Q: What is the target, and where does the antibody sit?

A: It is a bacterial 4a-hydroxytetrahydrobiopterin dehydratase. The antibody Fv is modelled against its N-terminus, neighbouring strands and C-terminal helix.

Q: Here is the target: MWKEEDNRLKRTFKFNDFQEAFAFMTRVAFLAESHNHHPNWSNVYNTVIIELTTHDTGNLITEKDRKLAAAIDAI

And the starting Fv: VH: DVQLKQSGSSLVQPSQSLSVTCTVSGFSSIDYDDHWVRQSPGKGLEWLGVIDSFDEKRYNAAFISRLSITKDNSKSQVFFKMNSLQARDTAIYYCARTVQKGGGTDFMAYWGQGTSVTVSS VL: DIQVTQTPSSLSASLGGKVTITCKTSQDVYRQLAWYQHKPGKGPRLLIHYSSKLQPGIPSRFSGSGSGRDYSFSISNLEPEDIATYYCLQDLITVTFGGGTKLEIK

This is the structural model for those sequences.
């Protein structure tokens, strides 16, 4: 589940190993580019943290963030 | 398959606390959320809160002042506690688990059998 | 918060017939909407997730559709075992159940 924190949508994902985490991140990268909306994110081994916000609005959560969040959940 | 087994039914006096244990067994992903949901007599389902695989919690705002969700990973148990029960808290309480398939859909697919809780008037 | 309005609150239909239940959300939930069946004495059963994706083992006479703020759920060729209360759920950021639809079969 995504949570609202500090005007961001934030979610942590966990995988069995790095290979699964990296494959997931690759899929997210293609979605982000097709949406023209890119996350602030990090990865350590099997854990991926994704943060979504819209900088154009002074770092507020917008429909762009919710739309990308839903697309990521549908992977 | 994942199975959720809940502790048995309770009769609770007004202003007392409710405790329910949910024991999870079977195969599951390492990324999951454990939810609590209730169904009051004559009312629909109501979401109460969640604890995730990283031990982070979130509660329905209407219950946050009297709700506590914790877990013991070594026993695969999730603990639900709600304080200050009143007659309107009479309900069937469920635990439910979402699982994630490689970052995909995360809907509550696995449910406990329910714990019937009656708050005496 | 996202409000979910489920209609109708109750239905009565004949065996072999078809029923349709709708859920409207106060904002776009981008197909993050599921449909559950709930029978007395049992936990809810997930039928459909992501608006239209049928869960494994659920008969194809159950269907879902919709996007944006408008979602529909249908049961065709109604059977006696379909007597239940049905709920939609959105869970993109917050978790909200619809008010439920009680289905009776004459």
């Amino acid at each position: 589940m995504w949570k609202e924190e500090d005007n961001r949508l934030k979610r942590t994902f966990k995988f069995n190993d790095f290979q699964e985490a990296f494959a997931f991140m690759t899929r997210v990268a293609f979605l982000a580019e097709s949406h023209n909306h890119h996350p602030n994110w990090s990865n350590v081994y099997n854990t991926v943290i994704i943060e979504l916000t819209t900088h154009d609005t002074g770092n507020l959560i917008t429909e762009k963030d919710r739309k990308l969040a839903a697309a990521i959940d549908a992977i | 398959d994942v199975q959720l087994k809940q502790s048995g039914s309770s009769l609770v006096q007004p202003s007392q606390s409710l405790s329910v244990t949910c024991t999870v067994s079977g195969f599951s992903s390492i990324d999951y959320d454990d939810h609590w949901v209730r169904q009051s007599p004559g009312k629909g389902l109501e979401w109460l809160g969640v604890i995730d695989s990283f031990d982070e919690k979130r509660y329905n705002a209407a219950f946050i002042s009297r709700l506590s969700i914790t877990k013991d990973n070594s026993k695969s148990q999730v603990f639900f506690k709600m304080n200050s029960l009143q007659a309107r808290d009479t309900a069937i309480y469920y635990c439910a688990r979402t699982v994630q398939k490689g970052g995909g859909t995360d809907f509550m697919a696995y449910w406990g059998q329910g714990t019937s809780v009656t708050v005496s008037s | 918060d996202i409000q979910v309005t489920q209609t109708p609150s109750s239905l009565s239909a004949s065996l072999g017939g078809k029923v349709t239940i709708t859920c409207k959300t106060s904002q776009d939930v981008y197909r993050q909407l599921a449909w559950y069946q709930h029978k007395p004495g049992k936990g809810p059963r997930l039928l459909i997730h992501y608006s239209s994706k049928l869960q494994p083992g659920i008969p194809s006479r159950f269907s879902g559709s919709g996007s944006g703020r408008d979602y529909s759920f249908s049961i065709s060729n109604l059977e006696p075992e379909d007597i239940a209360t049905y709920y939609c759920l959105q869970d993109l950021i917050t978790v909200t159940f619809g008010g439920g639809t009680k289905l009776e079969i004459k």

How should I read the trials?

A: Structures and outcomes alike come from prediction, not experiment. H: and L: mark the antibody's heavy and light chains, each numbered sequentially; target residues have no prefix.

Q: What does H:G104K/L:Q32I/L:I93V/L:T94D do?

A: Initially, H:G104 grazes D73 and I75, L:Q32 touches A70 and hydrogen-bonds to D73, L:I93 rests against L9 and R66, and L:T94 has no steady partner. Predicted binding is improved, making this the best design so far. L:D94 gains a backbone hydrogen bond with W2, despite lying near acidic E4. L:V93 keeps L9, while H:K104 and L:I32 make only light contact. Elsewhere, H:D52 forms a salt bridge with K3. The backbone pairing may contribute, but no substitution is isolated.

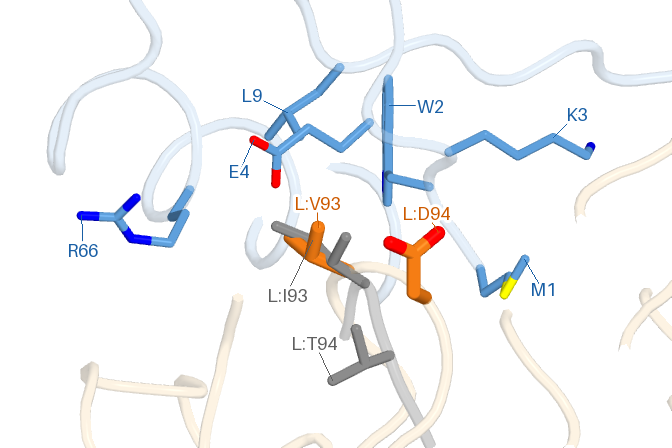
L:I93V/L:T94D near W2, E4, L9 and R66, with old side chains gray, new ones orange and target residues blue. In every panel, a dashed line is a polar contact in that particular model; the text goes by what most predictions agree on, which may be fewer bonds.

Q: Building on that, what about H:S53D?

A: The serine just brushes K14. Predicted binding is essentially unchanged, so the substitution is not kept. Aspartate forms a salt bridge with K14, perhaps only repaying the cost of shedding water from both charges.

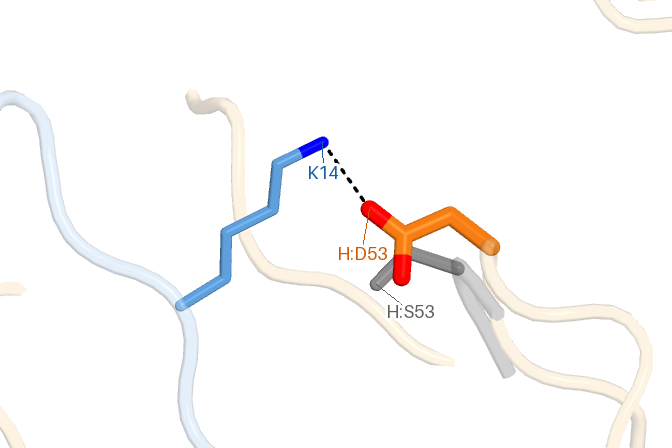
H:S53D beside K14.

Q: And H:V50Y/H:R58D/H:G103Y/L:D91L?

A: H:V50 and H:R58 contact M1, with the arginine also reaching K3 and the E4 backbone. H:G103 skims a patch around F13 and F24, and L:D91 grazes M1 and W2. The variant is predicted to bind worse. H:Y103 settles against F13, F15, F24 and I75, but H:D58 retains only K3, H:D31 loses K14, and the H:D52 salt bridge breaks. Those losses may outweigh the added packing.

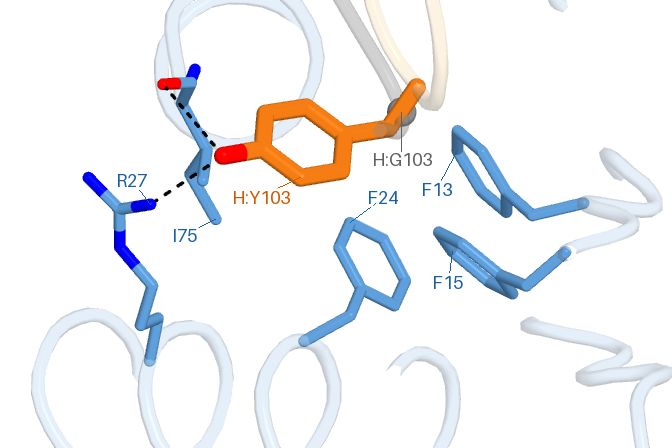
H:G103Y among F13, F15, F24, R27 and I75.

Q: How does H:S29L/H:D31N/H:G102R/L:I32P fare?

A: H:S29 has no stable contact, and H:D31 hydrogen-bonds to the K14 backbone. H:G102 lightly touches F15, F24 and I75, as L:I32 does A70 and D73. These substitutions are expected to reduce affinity sharply. H:N31 preserves the bond, while the other three have no steady partners. Such small contact losses do not explain the drop.

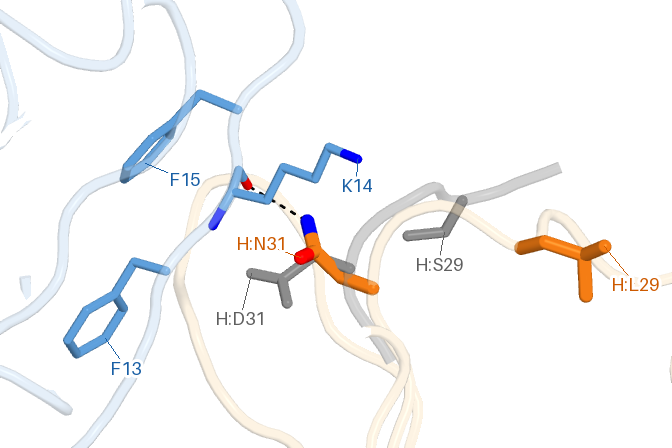
H:D31N/H:S29L near F13, K14 and F15.

Q: What happens with H:D31G/H:D52L/H:S53A/H:K104P?

A: The aspartates hold K14 and K3 respectively, H:S53 brushes K14, and H:K104 grazes D73 and I75. Predicted binding is reduced. H:A53 now meets K14 and H:P104 meets F13 and F24, but both aspartates' polar bonds disappear. The nonpolar contacts apparently fail to compensate.

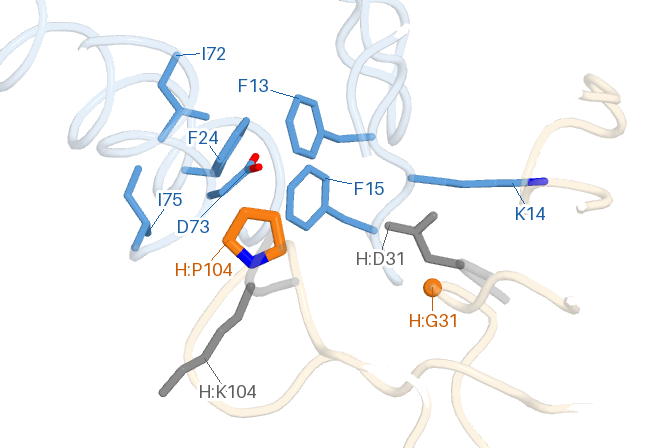
H:K104P/H:D31G with F13, K14, F24, D73 and I75.

Q: What about H:R58L/H:Q100R/L:Y30I/L:V93D?

A: H:R58 contacts M1, K3 and E4, H:Q100 hydrogen-bonds to R11, and L:V93 touches L9. L:Y30 lies along R66, K67 and A70 and bonds to E63. This design is predicted to bind far worse, and its placement is too uncertain to assign contacts. Arginine beside R11 and a charge against hydrophobic L9 are plausible liabilities.

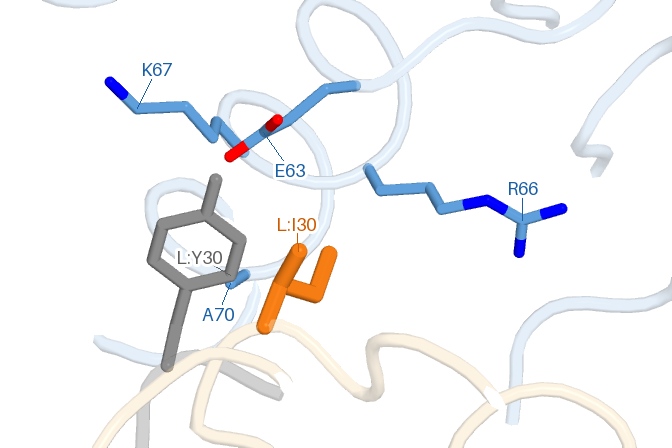
L:Y30I with E63, R66, K67 and A70.

Q: And the trial of H:R58H/H:T105S/L:Y30P/L:I32L?

A: H:R58 holds the target's N-terminal segment, H:T105 bonds to R11 and the D73 backbone, L:Y30 covers the helix, and L:I32 skims it. The combination is expected to hurt. H:H58 bonds to E5 and L:L32 rests on D73, but H:S105 loses steady contact and L:P30 keeps only A70. A looser grip on the helix may be responsible.

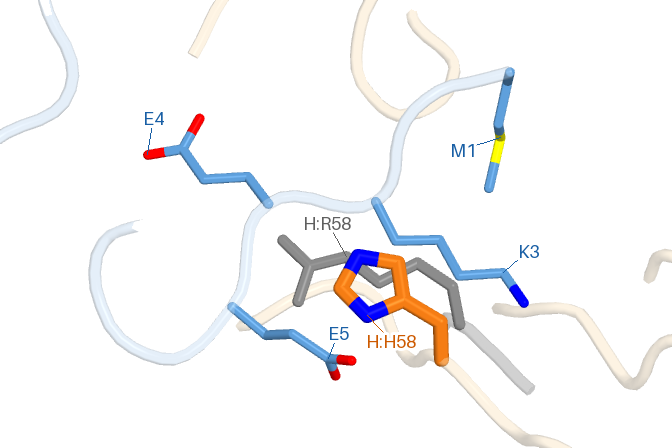
H:R58H near M1, K3, E4 and E5.

Q: What comes of H:R58N/H:G103N/L:Y30Q/L:V93G?

A: Beforehand, H:R58 engages M1, K3 and E4, H:G103 skims the F13 patch, L:Y30 lies on the helix, and L:V93 meets L9. Predicted binding is greatly reduced. No reliable arrangement emerges, possibly because several packing surfaces shrink together.

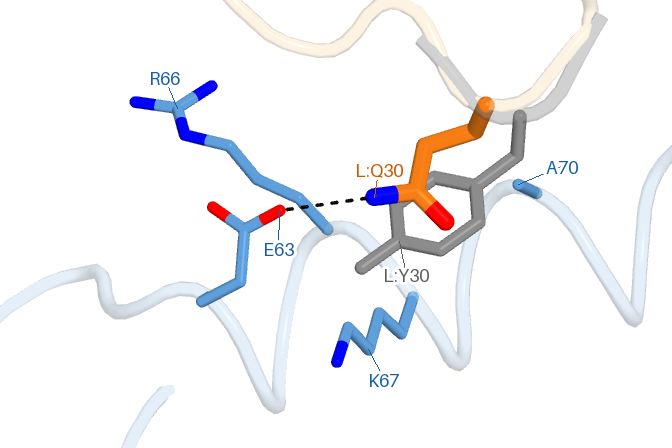
L:Y30Q facing E63, R66, K67 and A70.

Q: How about H:F54T/H:G102Y/H:G103W/L:D94R?

A: H:F54 sits against T12, K14 and T47, both glycines brush F15 and F24, and L:D94 pairs with the W2 backbone. The set is expected to hurt badly, and the new contacts are uncertain. Two large rings may crowd a loop that relies on glycine's flexibility.

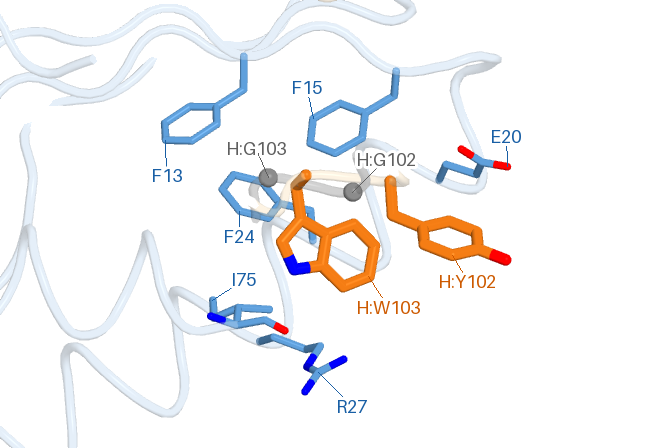
H:G103W/H:G102Y near F13, F15, F24 and I75.

Q: What does H:D52W/H:K57T/L:D28W/L:L92I do?

A: H:D52 pairs with K3, which H:K57 grazes, and L:D28 lies near the similarly charged E63. L:L92 touches A69 and A70 while its backbone bonds to W2. Predicted affinity falls steeply. The complex cannot be modelled confidently, so the cause is unclear, though the tryptophans may be too bulky.

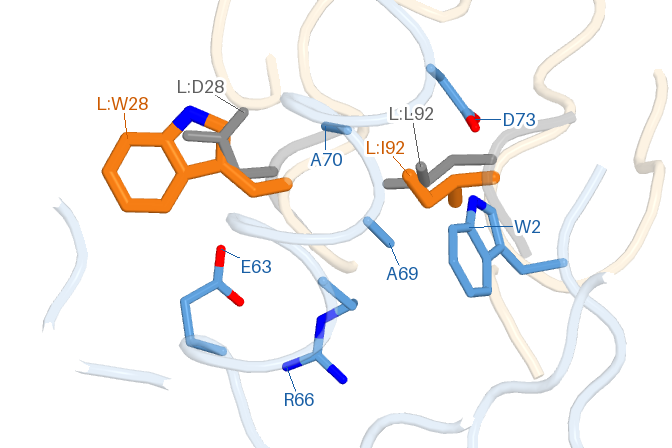
L:L92I/L:D28W laid onto the earlier design's pose, near W2, E63, A69 and A70.

Q: And H:G102L/L:Y30R/L:Y50D/L:D91R?

A: H:G102 skims F15, F24 and I75, L:Y30 spans the helix from E63 to A70, L:Y50 covers A74, and L:D91 brushes M1 and W2. The variant is predicted to bind much worse. Its geometry is unresolved, but removing both tyrosines probably costs helix packing.

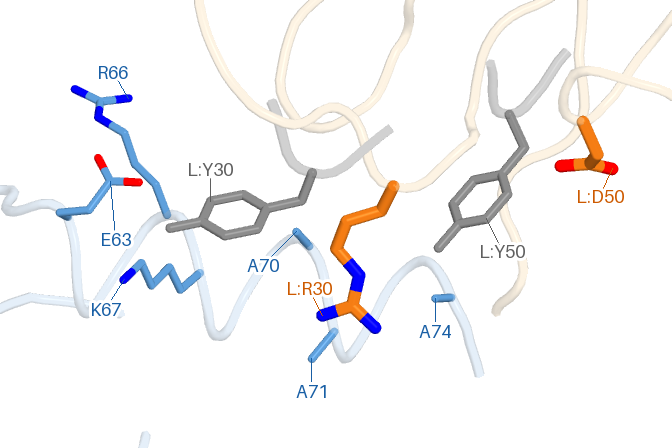
L:Y30R/L:Y50D along E63, R66, K67, A70 and A74.

Q: What about H:G103E alone?

A: The glycine lightly touches R11, F13, F15, F24, I72 and D73. This substitution is expected to reduce affinity. Glutamate finds no steady partner, and both H:Q100 and H:T105 lose their bonds to R11. A side chain here may disturb the loop's fit, and the mostly hydrophobic patch offers a charge little.

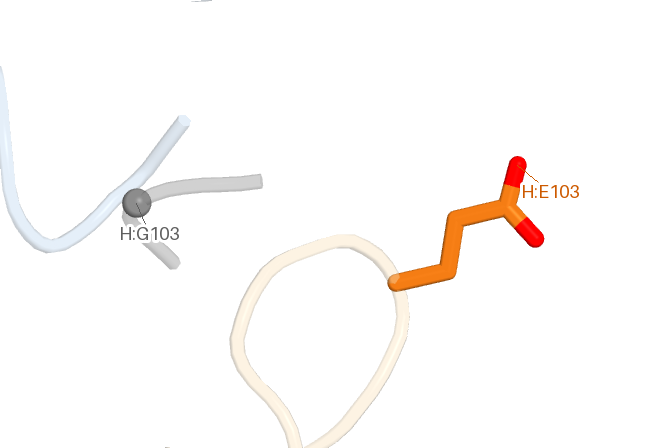
H:G103E, with the old binder laid onto the new pose and no target residue close enough to draw.

Q: How does H:K104W/L:D28R/L:Y50G/L:D94F turn out?

A: H:K104 grazes D73 and I75, L:D28 neighbours E63, L:Y50 rests on A74, and L:D94 bonds to W2. Predicted binding is severely reduced. Without a trustworthy structure, contacts cannot explain why.

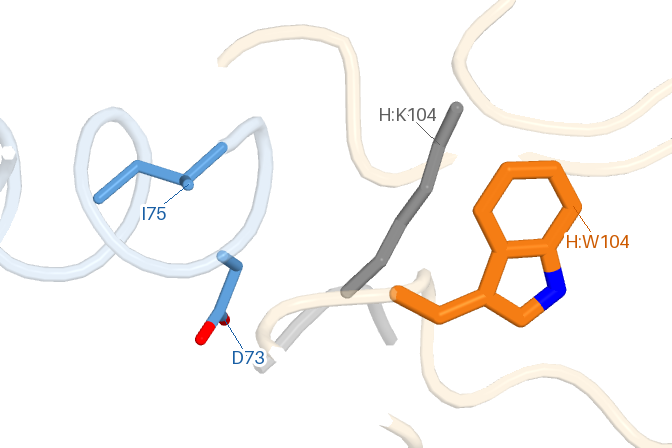
H:K104W beside D73 and I75.

Q: What does H:Q100F do?

A: The glutamine hydrogen-bonds to R11. Replacing it is expected to enhance affinity greatly, and this becomes the best design so far. Phenylalanine lies against R11, plausibly through the attraction between an aromatic ring and a positive charge. The H:G103 backbone now bonds to R11 in place of H:T105, and H:D33 bonds to the M1 backbone, although the H:D52 salt bridge is lost.

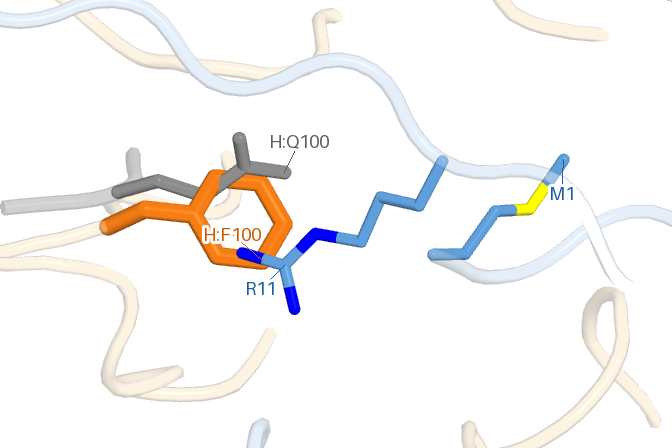
H:Q100F with M1 and R11.

Q: From there, what about H:F100D?

A: That removes the ring resting on R11. The design is predicted to bind far worse. Aspartate scarcely reaches R11, and the H:G103 and H:D33 bonds vanish. This position seems to reward packing against arginine more than an opposite charge on a short side chain.

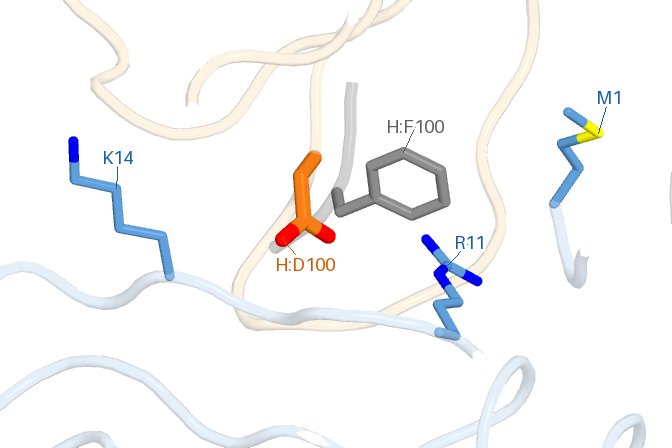
H:F100D near M1, R11 and K14.

Q: And H:S53Y/H:F100Y/H:G102W/L:L92E?

A: The H:S53 backbone bonds to K14, H:F100 covers R11, and H:G102 brushes F15, F24 and I75. L:L92 pairs with W2 and contacts R66, A69 and A70. A large loss of affinity is predicted, with no dependable pose. Burying glutamate or crowding the loop could explain it; tyrosine's own effect at H:100 is unknown.

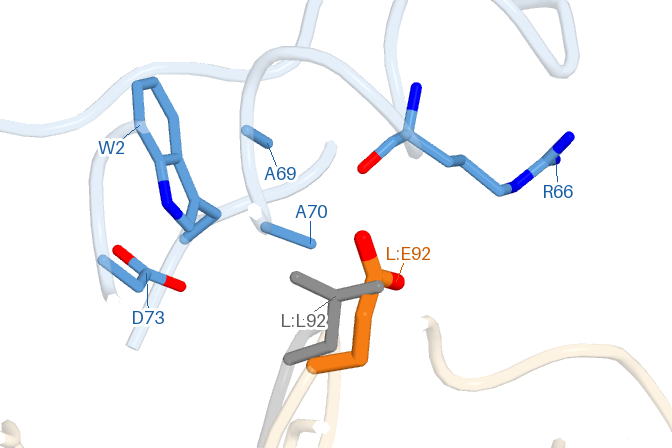
L:L92E among W2, R66, A69, A70 and D73.

Q: Which design is best overall?

A: The one carrying H:Q100F/H:G104K/L:Q32I/L:I93V/L:T94D, which has a confidently modelled interface and is predicted to bind far better than the start: VH: DVQLKQSGSSLVQPSQSLSVTCTVSGFSSIDYDDHWVRQSPGKGLEWLGVIDSFDEKRYNAAFISRLSITKDNSKSQVFFKMNSLQARDTAIYYCARTVFKGGKTDFMAYWGQGTSVTVSS VL: DIQVTQTPSSLSASLGGKVTITCKTSQDVYRILAWYQHKPGKGPRLLIHYSSKLQPGIPSRFSGSGSGRDYSFSISNLEPEDIATYYCLQDLVDVTFGGGTKLEIK

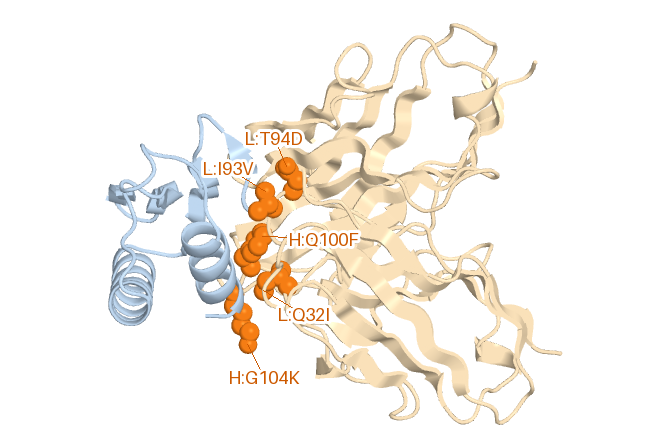
The final complex, with the target pale blue, the binder pale orange and substituted side chains as orange spheres.

Q: So what does this target want from a binder?

A: The predictions most clearly favor phenylalanine at H:100 against R11. The favored interface also has aromatic H:F54 on the strands, H:D31 bonded to K14, and L:92 and L:94 paired with the W2 backbone. L:Y30, L:Y50, L:I32 and L:L92 supply aromatic and aliphatic packing along the helix, though all these supporting positions change only in groups.

An added salt bridge at H:53 brings no predicted gain, and acidic residues at H:100 or H:103 are disfavored. More tentatively, the predictions favor keeping glycine at H:102 and H:103 and avoiding combinations that strip the tyrosines from the helix.